Researcher: The target is a STAS domain-containing protein from Acidobacteriaceae: MLRITVDENPETVVIKLEGRVAGPWAVELGRLWEEKAPVVAKKKLAIDLRETTFADAGGMRVLKTIYSQTGAALLTGTPWTEYLAEEVARKNEQQTELEG

The starting antibody Fv, numbered sequentially along its heavy (H:) and light (L:) chains, is: VH: EVQLAESGGGLVQPGGSLRLSCAASGFTLSDYAMHWVRQVTGNGLEWVSTIQASGNTYYSDSVKGRFTVSRENAKNALFLQINGLRAGDTAVYYCARTPRGGSTAFDLWGRGTLVTVSS VL: DIQMTQSPSSLSASLGDRVTITCRASQTIDENLNWYQQKPGKAPKLLIYGASSLAIGVPSRFSGSGSGTDFTLTISSLQPEDFATYYCQQVDQNMRATFGQGTRLEIK

The predicted pose of the binder on its target:
Amino acid sequence: MLRITVDENPETVVIKLEGRVAGPWAVELGRLWEEKAPVVAKKKLAIDLRETTFADAGGMRVLKTIYSQTGAALLTGTPWTEYLAEEVARKNEQQTELEG
Amino acid sequence: EVQLAESGGGLVQPGGSLRLSCAASGFTLSDYAMHWVRQVTGNGLEWVSTIQASGNTYYSDSVKGRFTVSRENAKNALFLQINGLRAGDTAVYYCARTPRGGSTAFDLWGRGTLVTVSS
Amino acid sequence: DIQMTQSPSSLSASLGDRVTITCRASQTIDENLNWYQQKPGKAPKLLIYGASSLAIGVPSRFSGSGSGTDFTLTISSLQPEDFATYYCQQVDQNMRATFGQGTRLEIK
Repeated sequence: MLRITVDENPETVVIKLEGRVAGPWAVELGRLWEEKAPVVAKKKLAIDLRETTFADAGGMRVLKTIYSQTGAALLTGTPWTEYLAEEVARKNEQQTELEG
Repeated sequence: EVQLAESGGGLVQPGGSLRLSCAASGFTLSDYAMHWVRQVTGNGLEWVSTIQASGNTYYSDSVKGRFTVSRENAKNALFLQINGLRAGDTAVYYCARTPRGGSTAFDLWGRGTLVTVSS
Repeated sequence: DIQMTQSPSSLSASLGDRVTITCRASQTIDENLNWYQQKPGKAPKLLIYGASSLAIGVPSRFSGSGSGTDFTLTISSLQPEDFATYYCQQVDQNMRATFGQGTRLEIK
């Protein structure tokens, strides 16, 4: 459903996401972020969205949290991943029309 | 309260043009990806065009080069310029919105405006 | 392009029945499938997004399932207001949307 890969280099961290940032996988991404946040604070972060296909409200909240804390570069490769990155970076509070 | 309303449809001859409008109320249209979808009477839905919040535009192959989607933020409105009209373009034209977030769904639709192309 | 094929094209059922409508994609779309309901003379209404997530205000008798290429919409107990045509839809990475041809549901 979601594959999360973290590539750490001395100056950078890249979090690669493949699939759907949703449900229990969004929770897992949040837990991973809590673990990695102290290390990443000293490095540049990128989130690779190029292989993502969906994000639910929880997934969007986690991605927005990571982005707001770090200013991470958001890597995109298609019109849809560009749209997703724009939504992640948008500062407006997310009261989604789909969240119940 | 939150709604979309299309206008600008009508009867037109082959080769003619129309400008369809879609007025948004209750939300800021430029914050959303917006779409045009058409439906031939008694038939299914066909996506026509999309404009993203960023302003990037996309078109189905059947209309590329003839149709232009745009928006006017001061009017909170979406537009579709439809040129070179053919019989196959006869349809009800809907505007639709994708909700904020990571979904691709169209959560809000207008009631549609009818375009009839006849000789 | 990805083709979306629904079956059946039309269906008659009695009040209280369990109804299942299927949608097949010509290639994998993972779980990126949406369902819409359209009543005569009205615009489509979103029912299900992301294959199985219920849109706001949609009754819990509606459910969606599937992944890859095969998807189902289920109405657990048919009500009079469920008379409509149902469409599946995918949106690809280029923001190109494709709808199924529709399934017309009639109440016996």

Modeller: The structures and effects that follow come from a structural model, so they are plausible predictions, unverified by measurement.

Researcher: Would H:Q52V, in CDR-H2, likely compromise the binder's hold on the target?

Modeller: Unlikely; the predicted hold tightens greatly. The starting design has no reliable placement on the target, whereas this mutant rests H:V52 against the target's helical Y83. A compact, nonpolar side chain probably suits that aromatic ring better than a long, polar glutamine. This becomes the working design.

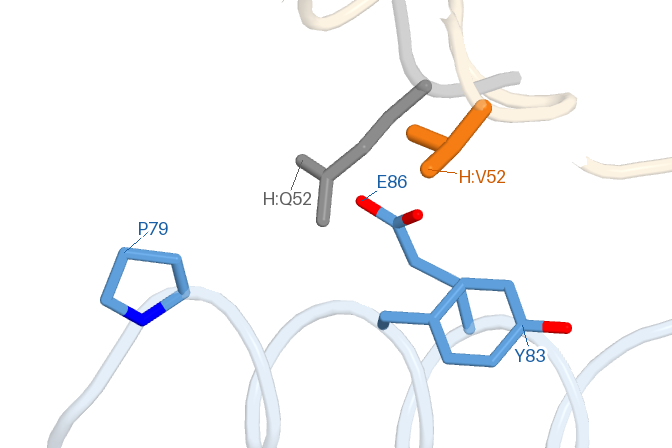
H:Q52V near target P79, Y83 and E86, with the old side chain gray, the new one orange and target residues blue. In every panel, a dashed line is a polar contact in that particular model; the text goes by what most predictions agree on, which may be fewer bonds.

Researcher: Hypothetically, would H:G101S, in CDR-H3, make binding worse or better?

Modeller: Worse, by prediction. The glycine's backbone hydrogen-bonds to target E87, while serine only grazes that area. L:N32 also exchanges its hydrogen bonds to target R20 and T53 for one to the T53 backbone. The loop may need glycine's flexibility, so H:G101 stays.

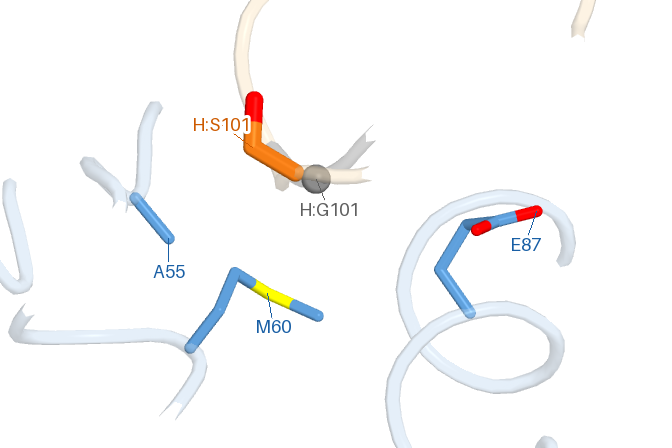
H:G101S with target A55, M60 and E87.

Researcher: How would you classify the effect of L:I56H, in CDR-L2, on binding?

Modeller: Essentially unchanged in the model. Isoleucine lies against E99, near the target's C-terminus, and histidine finds no lasting partner. That contact seems dispensable, but the replacement brings no gain and is not kept.

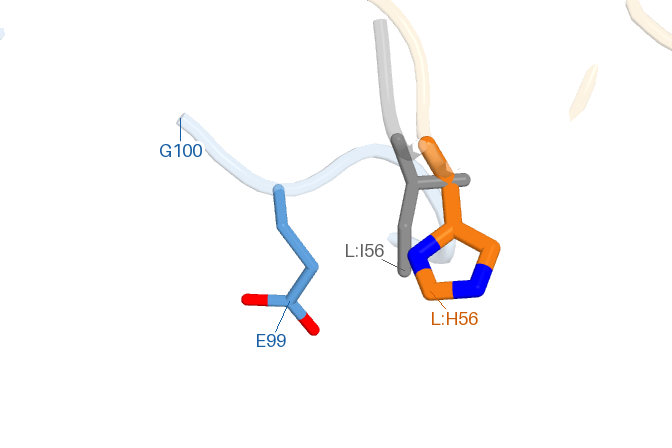
L:I56H with target E99 and G100.

Researcher: Assess whether H:V52T damages binding.

Modeller: It does; predicted binding suffers. Threonine only brushes target Y83 and E86, and L:N32 loses its hydrogen bond to target T53. Threonine has nearly valine's shape, with a hydroxyl replacing a methyl, which suggests that nonpolar character matters beside Y83. Valine remains.

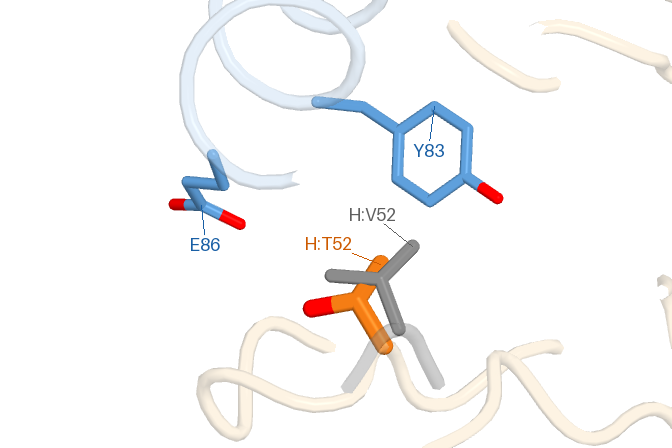
H:V52T with target Y83 and E86.

Researcher: Does L:I56T hurt binding?

Modeller: No, it is predicted to help, and it joins the working design. Like histidine, threonine gives up the contact with target E99 and forms no persistent new one, so the contacts don't explain the gain.

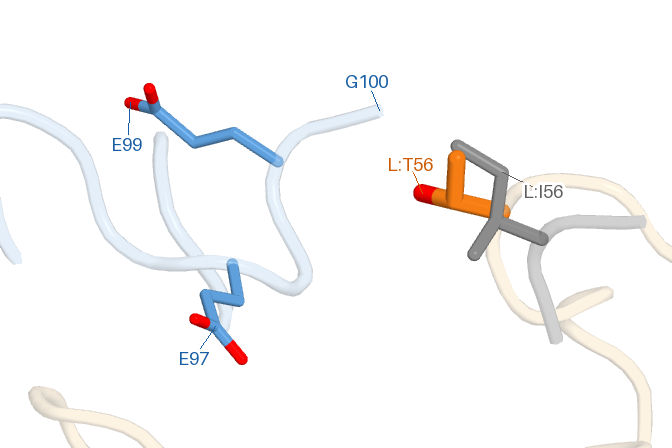
L:I56T with target E97, E99 and G100.

Researcher: Does L:E31D, in CDR-L1, give better affinity than the working design has?

Modeller: No, poorer predicted affinity. Both acids lie against the target's loop residue R20 and form a salt bridge with it, and the mutant even adds a hydrogen bond from the H:G101 backbone to target Y83. The contacts leave the decline unexplained, though glutamate's longer reach may matter. Glutamate stays.

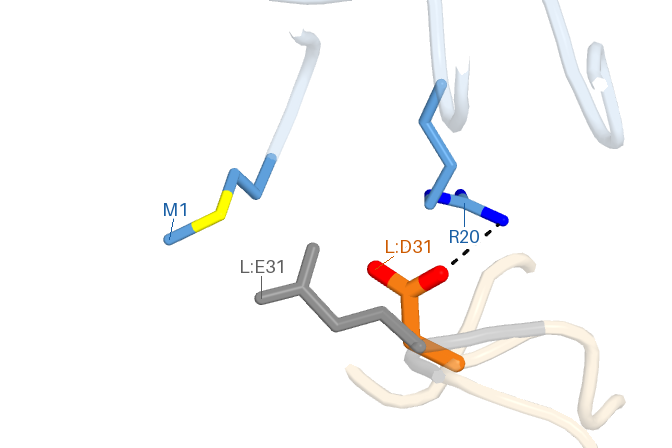
L:E31D with target M1 and R20.

Researcher: Would H:S54R, in CDR-H2, likely compromise the hold?

Modeller: Yes, it likely would. Serine hydrogen-bonds to E86 on the target helix, whereas arginine merely leans against it. An unfavorable approach between H:D107 and target E97 disappears, yet the mutant still falls behind. A short hydrogen-bond donor seems to fit better, and serine is retained.

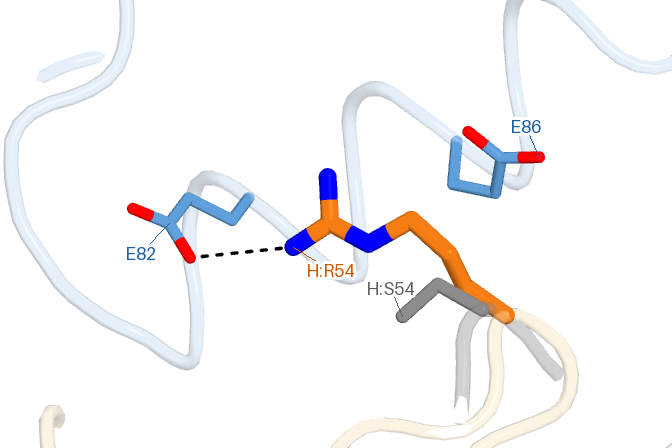
H:S54R with target E82 and E86.

Researcher: Hypothetically, is the binder worse or better with H:R100I, in CDR-H3?

Modeller: Much worse in the prediction, so it is dropped. Arginine has mixed surroundings: it forms a salt bridge with target E87, but lies against R90 and near K64, both also positive. Isoleucine contacts target Q94 instead. Elsewhere, H:A33 leaves target Y83, H:Y58 leaves P79, and H:R97 loses its salt bridge to E97. New hydrogen bonds, including one from H:Y32 to target T96, apparently don't compensate.

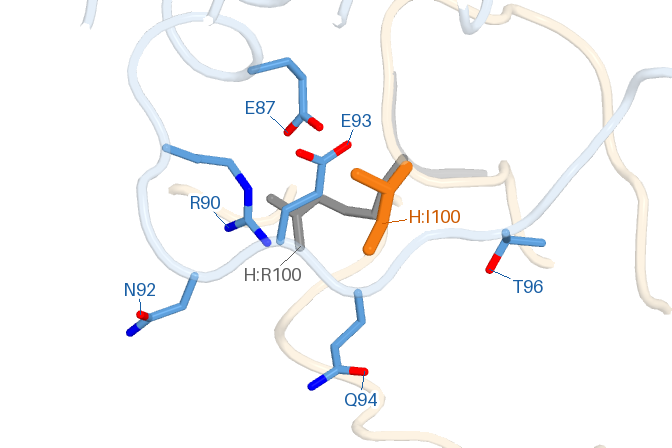
H:R100I with target E87, R90 and Q94.

Researcher: Would you class binding with H:R100N as increased, decreased or unchanged?

Modeller: Increased, according to the model, and it enters the working design. Asparagine hydrogen-bonds to the backbone of target A55. In CDR-H1, H:D31 now meets target N92 and hydrogen-bonds through its backbone to Q95, while H:Y32 bonds to the T96 backbone. Isoleucine also removes the positive charge and loses the same contacts at H:A33, H:Y58 and H:R97, so the advantage probably comes from the polar amide and the arrangement it supports.

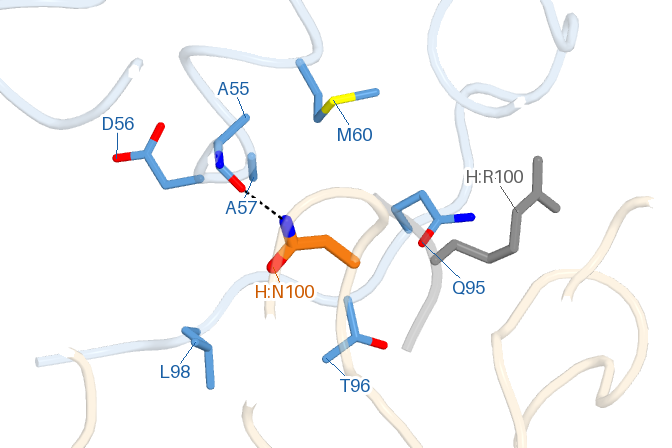
H:R100N with target A55, Q95 and T96.

Researcher: Assess whether L:E31D damages binding now that H:N100 is present.

Modeller: It does; modelled binding again suffers. Here glutamate simply lies against target R20, and aspartate adds a salt bridge, but L:N32 loses its hydrogen bond to target T53. The shorter side chain may shift the loop at its neighbor's expense. Glutamate stays.

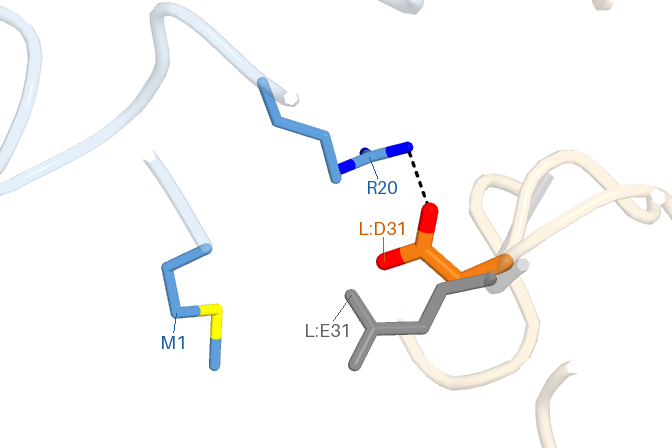
L:E31D with target M1 and R20, in the H:N100 background.

Researcher: Does H:G101S hurt binding in this background?

Modeller: Yes, the predicted harm is large. Neither residue makes more than glancing contact with the target, but with serine, H:D31 and H:Y32 lose their hydrogen bonds to target Q95 and the T96 backbone. Glycine is kept, and its value probably lies in the loop shape it permits.

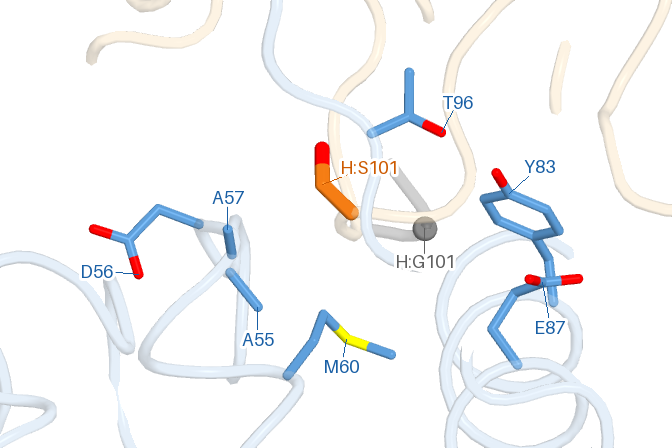
H:G101S with target A55, D56, A57, M60 and T96.

Researcher: Does H:S54R give better affinity than the current working design has?

Modeller: No, far poorer predicted affinity, so serine stays. This time arginine does form a salt bridge with target E86, replacing serine's hydrogen bond, and contacts return between H:A33 and target Y83 and between H:G101 and E87. However, the CDR-H1 contacts with target N92, Q95 and the T96 backbone are lost. Fitting in the bulky side chain may displace the binder.

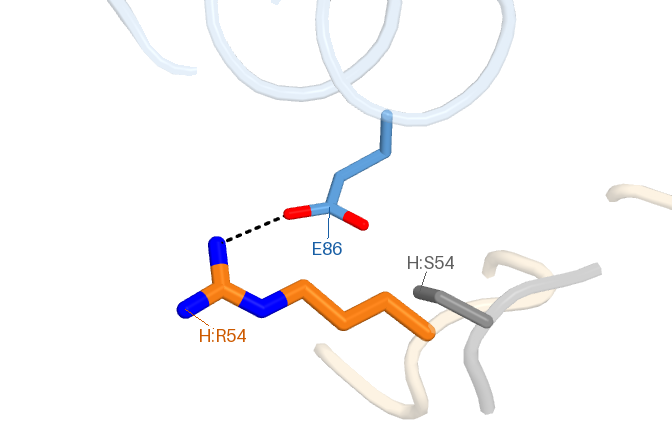
H:S54R with target E86.

Researcher: Would H:G102A, in CDR-H3, likely compromise the hold?

Modeller: Yes, the hold probably weakens. Glycine makes a backbone-to-backbone hydrogen bond with target A55. Alanine trades that for packing against A55 and M60, and the same CDR-H1 contacts disappear. Even a methyl group seems to disturb this close approach, so glycine remains.

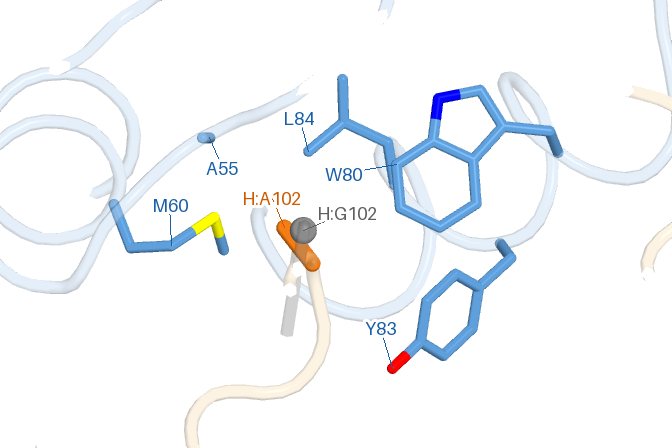
H:G102A with target A55, M60 and W80.

Researcher: Hypothetically, would H:N56R, in CDR-H2, make binding worse or better?

Modeller: Neither, as far as the model can tell. Asparagine hydrogen-bonds to target E86, while arginine lies along it and forms salt bridges with E82 and E86. There appears to be room for arginine, but exposed salt bridges often barely repay the cost of shedding water. The working design keeps asparagine.

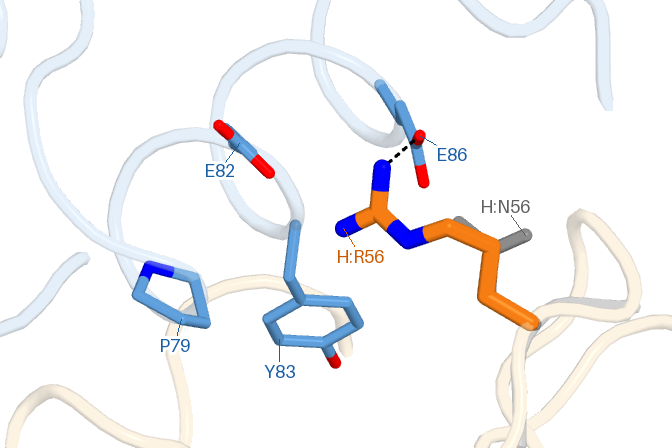
H:N56R with target E82 and E86.

Researcher: How would you classify binding with H:P99K, in CDR-H3?

Modeller: Sharply decreased in the prediction. Proline nestles against target T96 and L98, and its backbone hydrogen-bonds to that of T96. Lysine keeps no lasting contact, and the CDR-H1 contacts with target N92, Q95 and the T96 backbone are lost too. The rigid ring probably both shapes the loop and offers a surface for the target's tail. Proline stays.

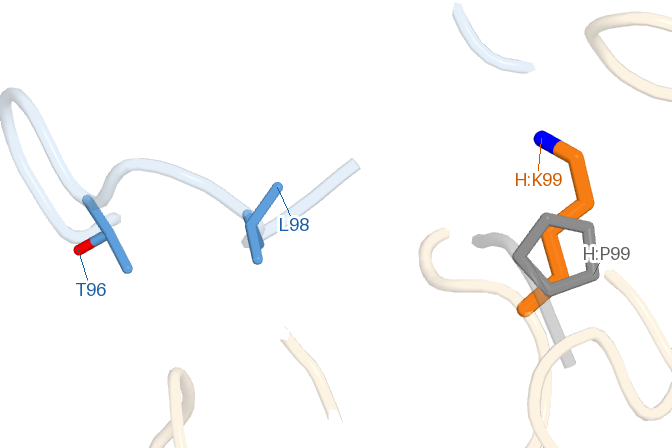
H:P99K with target T96 and L98.

Researcher: Which design comes out best overall?

Modeller: The one carrying H:Q52V, L:I56T and H:R100N. Its predicted binding is far better than the starting design's, although the modelled interface is only moderately certain. Its sequence is: VH: EVQLAESGGGLVQPGGSLRLSCAASGFTLSDYAMHWVRQVTGNGLEWVSTIVASGNTYYSDSVKGRFTVSRENAKNALFLQINGLRAGDTAVYYCARTPNGGSTAFDLWGRGTLVTVSS VL: DIQMTQSPSSLSASLGDRVTITCRASQTIDENLNWYQQKPGKAPKLLIYGASSLATGVPSRFSGSGSGTDFTLTISSLQPEDFATYYCQQVDQNMRATFGQGTRLEIK

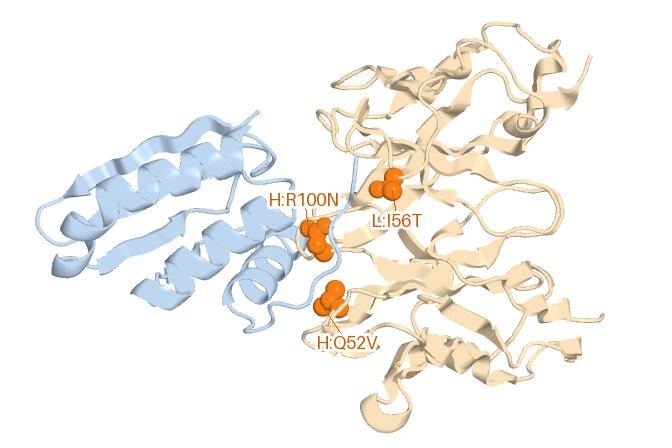
The final complex, with the target pale blue, the binder pale orange and side chains that differ from the start as orange spheres.

Researcher: What does this target want from a binder?

Modeller: Along the target helix, the predictions favor a compact nonpolar residue at H:52 against Y83, and a small hydrogen-bond donor at H:54 for E86, which H:N56 also engages. H:T104, L:Q93 and L:M95 cover target W80, though these positions are untested.

At the target's A55 loop, they favor a neutral amide at H:100, followed by glycines at H:101 and H:102. On the target's tail, they favor proline at H:99 against T96 and L98, with H:D31 and H:Y32 reaching the stretch from R90 to T96. Glutamate is preferred at L:31 beside target R20, with L:N32 bonding to R20 and T53. Threonine is favored at L:56, for unclear reasons.

The predictions argue against a polar residue at H:52, isoleucine at H:100, side chains on those glycines, lysine in place of the proline, and a shorter acid at L:31. They also discourage arginine at H:54: an added salt bridge is no assurance of improvement, especially when surrounding contacts give way.